Designing a minibinder for a Halomonas PqqD family protein

A tyrosine on a β-strand is the landmark of this site on the target, a PqqD family protein from Halomonas. The starting binder, 67 residues long, surrounds it with two helices and a short strand.

Target sequence: MMINSGSIVRRNPVIIAAGVDEEIVMMSSDCGQYFGLSSVAAHIWRLMEEPVRIDTLVELLCEHYDIDPASCEADTLDFAKKMLDAGLFEEINY

Starting binder: MEESEEERLRREREERLLRIFPIIVRNARRAAKAKRRRRRESRVQRLESLREAANENGIPFEIIDYQ

Modelled complex:
Amino acid sequence: MMINSGSIVRRNPVIIAAGVDEEIVMMSSDCGQYFGLSSVAAHIWRLMEEPVRIDTLVELLCEHYDIDPASCEADTLDFAKKMLDAGLFEEINY
Amino acid sequence: MEESEEERLRREREERLLRIFPIIVRNARRAAKAKRRRRRESRVQRLESLREAANENGIPFEIIDYQ
């Protein structure tokens, strides 16, 4: 998936998710499997009750986790690509 | 209303996923409550327990980390 800092992503609404302490477990009927998110991944999911721009996520994560901006941007883009590839996120194209 | 074999297999797989998911979530939540009194279980260890439960039921489980 090709995305950049201006891309908007959202939780895929067909995914069933449940919290277990600070972790999140998810079910994808399309993939025929479950997924688990921990730590920062679960935090990002909880931030995304509404669609979010990648650069907004980067800003929030850099402030919360005290990470240098370039590393945070790269990591957030890579994470979003993994979530899109797994079908857990959707990109919104306006 | 005859569904194809492919549609039947997909429906049966989805039904199994839906049936098992709440059971493993409930069991994991109960285990997590018992362990909070001890404050010793790591986040990674909890997801591995969920992975094991899913695998015991023949359901693939993938952990996605931020990094």

Every structure and outcome here is a model's prediction, plausible but untested by experiment. Each variant carries swaps in the binder and is compared with the parent sequence, the best design up to that point.

1. What if phenylalanine 61 to methionine is paired with glutamate 62 to valine? In the binder's strand, Phe61 rests against target Val25, Tyr34, Phe35 and Gly36, while Glu62 touches Phe35 and pairs its backbone with Tyr34 and Gly36. Result: Predicted affinity falls. The variant has no reliable placement on the target, and this pair alone cannot show which swap is responsible.

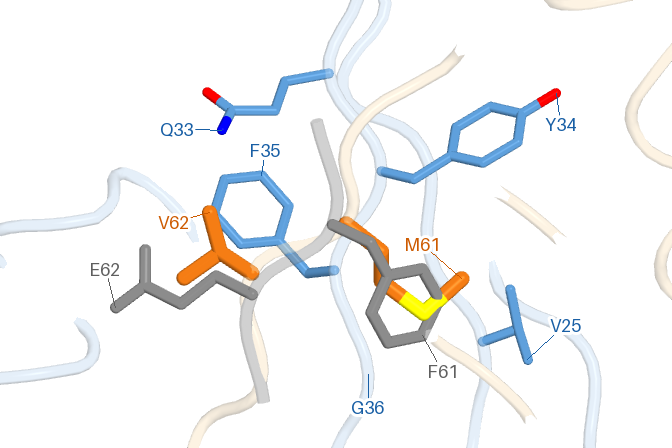
Phenylalanine 61 to methionine and glutamate 62 to valine, with old side chains gray, new ones orange, and target residues, including Val25, Tyr34 and Phe35, blue. Here and below, any dashes link polar atoms that lie close in one sampled model; the discussion ignores those that don't recur across predictions.

2. Does glutamate 3 to leucine matter, in a loop with no lasting target contact? Result: The swap is predicted to be tolerated, and the parent sequence stays. Leucine finds no steady partner either.

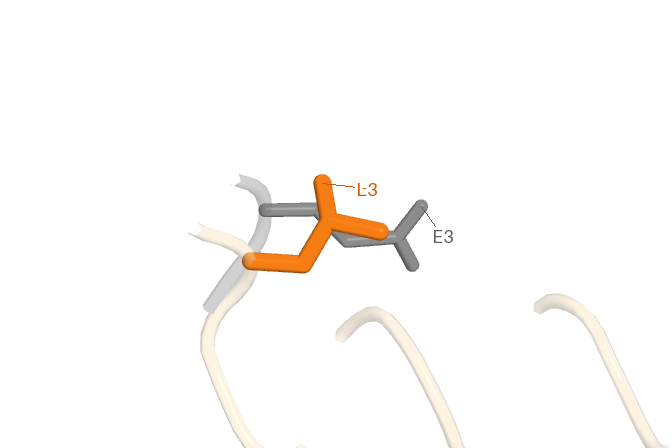
Glutamate 3 to leucine, with no target residue near enough to draw.

3. What about glutamate 14 to methionine with alanine 54 to lysine? Glu14, in the first helix, touches target Ser29, and Ala54, in the second, meets target Tyr34. Result: This variant is expected to be a weaker binder. Its position is uncertain; lysine may crowd Tyr34, but either swap could be the cause.

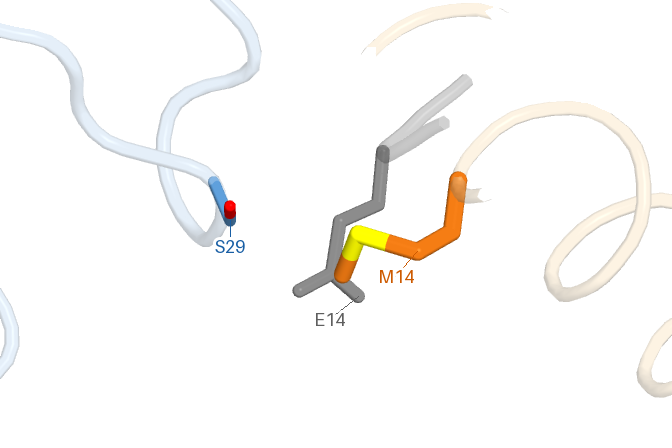
Glutamate 14 to methionine beside target Ser29, with the variant overlaid on the parent structure.

4. What does glutamate 62 to valine do alone, where the binder's strand runs along target Tyr34, Phe35 and Gly36? Result: Predicted affinity is essentially unchanged, and the swap is not kept. Valine retains the backbone hydrogen bonds and the Phe35 contact, which points to Met61 as the trouble in variant 1.

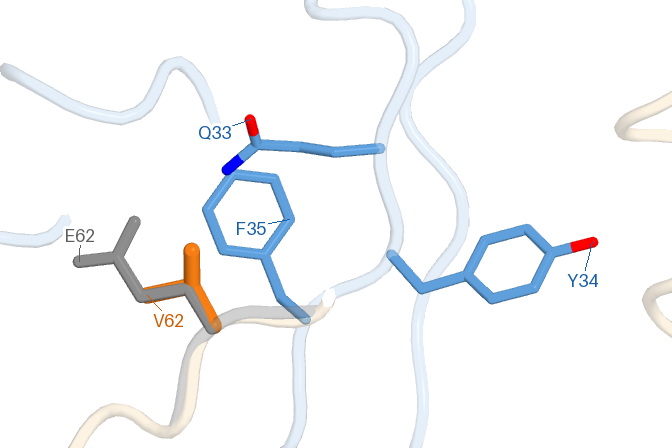
Glutamate 62 to valine beside target Gln33, Tyr34 and Phe35.

5. How does isoleucine 20 to valine fare, at a first-helix position that only grazes target Tyr34? Result: It is predicted to be tolerated but is not adopted. Valine, one carbon smaller, brushes the ring just as lightly.

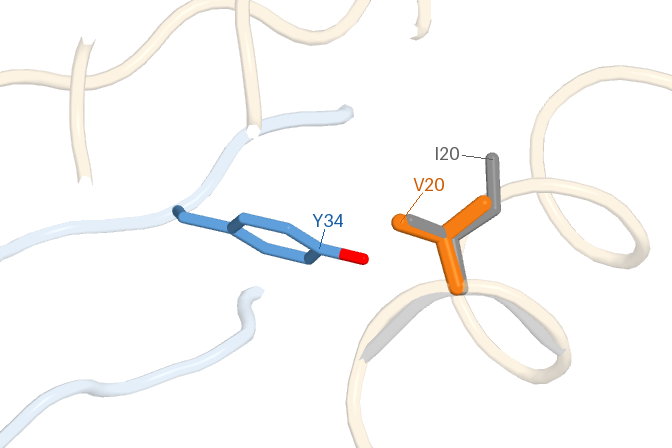
Isoleucine 20 to valine near target Tyr34.

6. What follows from glutamate 41 to arginine, a charge reversal at a loop position with no stable target contact? Result: Predicted affinity rises, and Arg41 joins the parent sequence. Arginine makes no stable contact either, so contacts do not explain the gain. A positive charge may simply suit this acidic target.

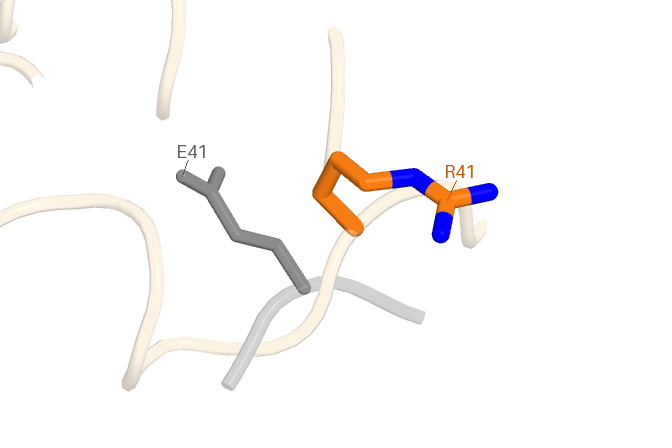
Glutamate 41 to arginine, with no target residue within drawing range.

7. What happens with tyrosine 66 to phenylalanine in the binder's tail? Tyr66 nestles among target Val40, Ile44, Leu61, Asp75, Thr76 and Phe79, and hydrogen-bonds to Thr76 and the Cys72 backbone. Result: Predicted affinity holds level, and tyrosine stays. Phenylalanine keeps the packing but loses those hydrogen bonds, and binder Gln67 loses its bond to target Asp75. The ring therefore seems to matter more than the hydroxyl.

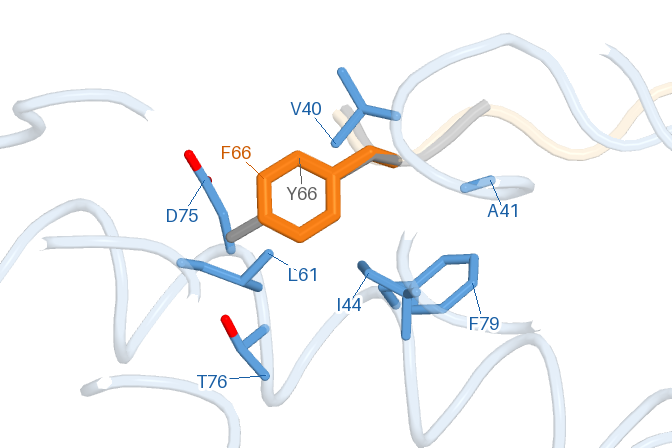
Tyrosine 66 to phenylalanine among target Val40, Ile44, Leu61, Thr76 and Phe79.

8. How does glutamate 62 to valine behave with Arg41 present? Glu62 still lies along target Tyr34, Phe35 and Gly36. Result: Again the swap is predicted to be tolerated and is left out. Binder Leu17 loses touch with target Gln33, but the strand pairing survives, probably because it relies on backbone atoms.

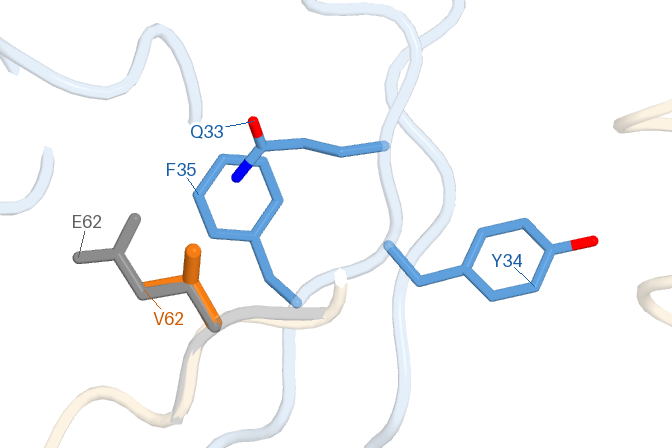
Glutamate 62 to valine next to target Gln33, Tyr34 and Phe35.

9. What does phenylalanine 61 to methionine do by itself, where the ring covers target Val25, Tyr34, Phe35 and Gly36? Result: It is predicted to be severely damaging. No dependable bound arrangement emerges, suggesting that a flexible hydrophobic chain cannot replace the flat ring.

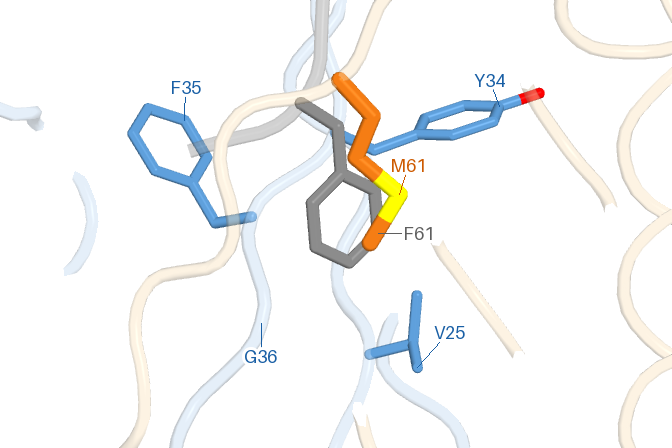
Phenylalanine 61 to methionine, overlaid on the parent structure, with target Val25, Tyr34, Phe35 and Gly36.

10. What about isoleucine 59 to tyrosine, in the loop before the binder's strand? Ile59 leans on target Gln33 and Tyr34. Result: Predicted affinity falls sharply. The model cannot place this variant with confidence, perhaps because the larger ring does not fit beside Tyr34.

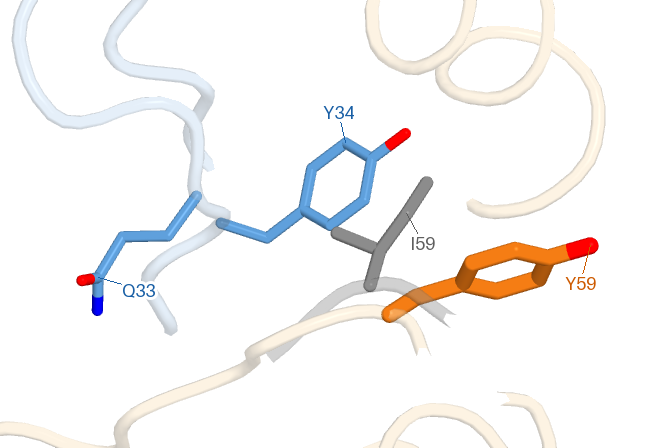
Isoleucine 59 to tyrosine beside target Gln33 and Tyr34.

11. How does phenylalanine 61 to tryptophan fare, enlarging the ring that meets target Val25 and Tyr34 through Gly36? Result: A weaker binder is expected. Its contacts are unresolved, but taken with methionine, the outcome suggests that this position needs phenylalanine's particular size and shape.

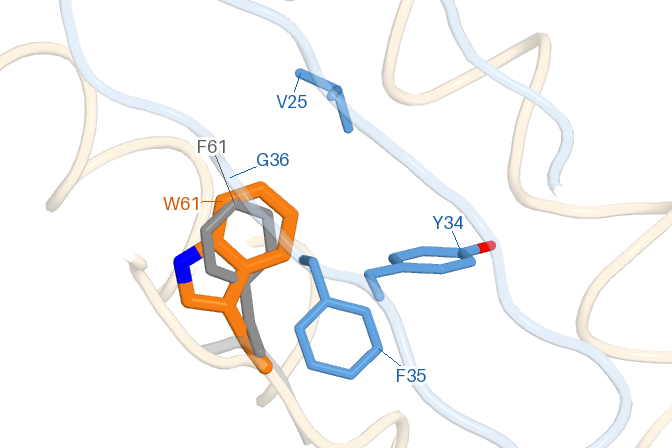
Phenylalanine 61 to tryptophan with target Val25, Tyr34, Phe35 and Gly36.

12. What if arginine 46 to tyrosine accompanies glutamate 62 to valine? Arg46, in the second helix, touches target Val20 and forms salt bridges with Asp21 and Glu23; binder Glu62 pairs with target Tyr34 and Gly36. Result: The combination is predicted to be highly advantageous, and both swaps enter the parent sequence. Tyr46 gives up the salt bridges, lies against Val20 and Asp21, and makes a backbone hydrogen bond with Glu23, while Val62 preserves the strand pairing. Binder Leu47 gains contact with target Leu37, and binder Arg29 leaves target Val20. Since Val62 alone is neutral in variant 8, Tyr46 probably drives the gain, although the two may cooperate. Its ring may cover this patch better than a flexible arginine, as salt bridges exposed to water often contribute little.

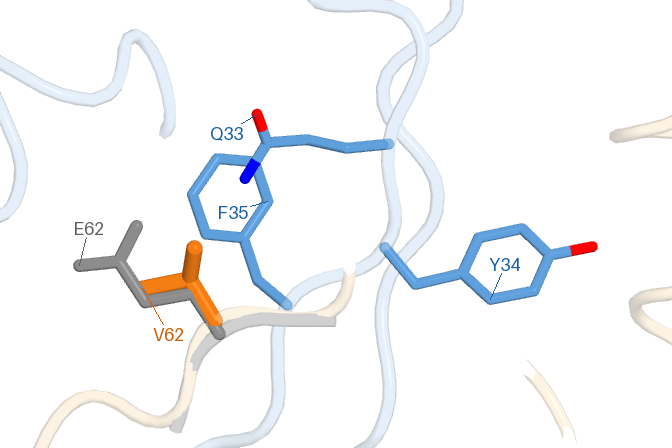
Glutamate 62 to valine alongside target Gln33, Tyr34 and Phe35.

13. What comes of leucine 50 to tryptophan, where the second helix touches target Val25? Result: The swap is predicted to be damaging. Tryptophan reaches target Val20 and Glu23 as well, and binder Arg29 regains Val20, but binder Ile64 loses target Leu37. The added bulk may shift the binder, so more local contacts need not mean a better fit.

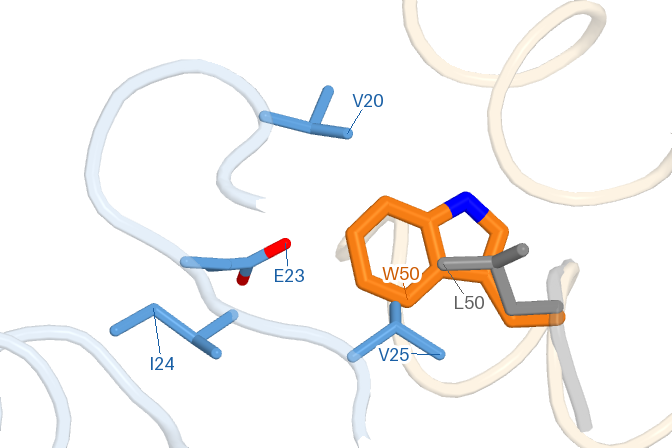
Leucine 50 to tryptophan with target Val20, Glu23, Ile24 and Val25.

14. What does isoleucine 20 to valine do in the current parent sequence, where Ile20 still skims target Tyr34? Result: This time a stronger binder is expected, and Val20 is carried forward. Its contact remains marginal and does not explain the difference from variant 5; the swaps adopted since may have changed its context.

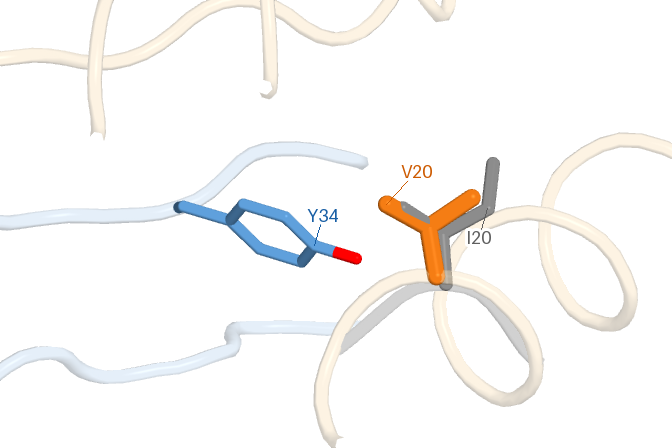
Isoleucine 20 to valine beside target Tyr34.

15. What about isoleucine 59 to valine with isoleucine 64 to arginine? Ile59 touches target Gln33 and Tyr34. Ile64, in the binder's strand, sits against target Phe35, Phe79 and Met83 and pairs its backbone with Gly36 and Ser38. Result: Predicted affinity falls steeply. No trustworthy complex is modelled. Burying a charge among hydrophobic residues is a likely cause, but neither swap is tested alone.

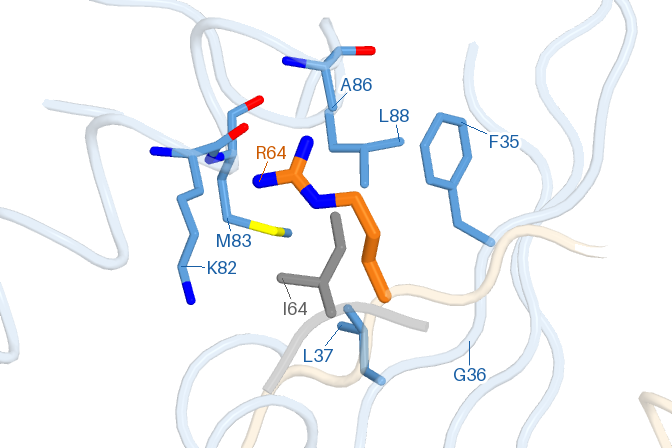
Isoleucine 64 to arginine, overlaid on the parent structure, near target Phe35, Leu37, Lys82 and Met83.

16. How does alanine 54 to arginine fare, where the second helix presents a methyl group to target Tyr34? Result: A much weaker binder is expected. The variant has no well-defined placement, like the lysine-bearing variant 3, which suggests little room here for a long, charged side chain.

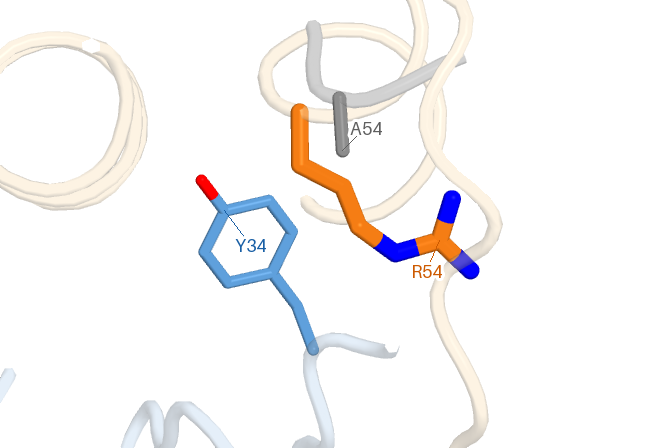
Alanine 54 to arginine beside target Tyr34.

The best design overall is variant 14, which combines isoleucine 20 to valine, glutamate 41 to arginine, arginine 46 to tyrosine and glutamate 62 to valine. It is expected to be a much stronger binder than the start, and its interface is modelled with confidence.

Final binder: MEESEEERLRREREERLLRVFPIIVRNARRAAKAKRRRRRRSRVQYLESLREAANENGIPFVIIDYQ

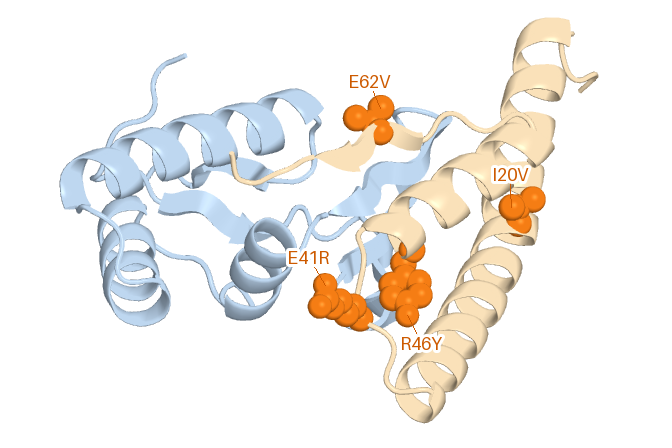
The final complex, with the target pale blue, the binder pale orange, and side chains that differ from the start as orange spheres.

The predictions favor a binder that pairs its backbone with the target strand at Tyr34 and Gly36 and encloses Tyr34 in hydrophobic side chains. Binder Leu17, Phe21 and Ile24 supply part of that enclosure, though they go untested. On the rest of it, the preferences are phenylalanine at 61, isoleucine at 59 and a small alanine at 54. Binder position 62 accepts glutamate or valine, and toward the target's helices the models support a hydrophobic Ile64 and an aromatic ring at 66, with or without its hydroxyl.

They also favor binder Tyr46 against target Val20 and Asp21, at least alongside Val62, while binder Arg41 and Val20 help for reasons the contacts leave open. They argue against methionine or tryptophan at binder position 61, large rings at 50 or 59, long charged side chains at 54 and, less certainly, arginine at 64.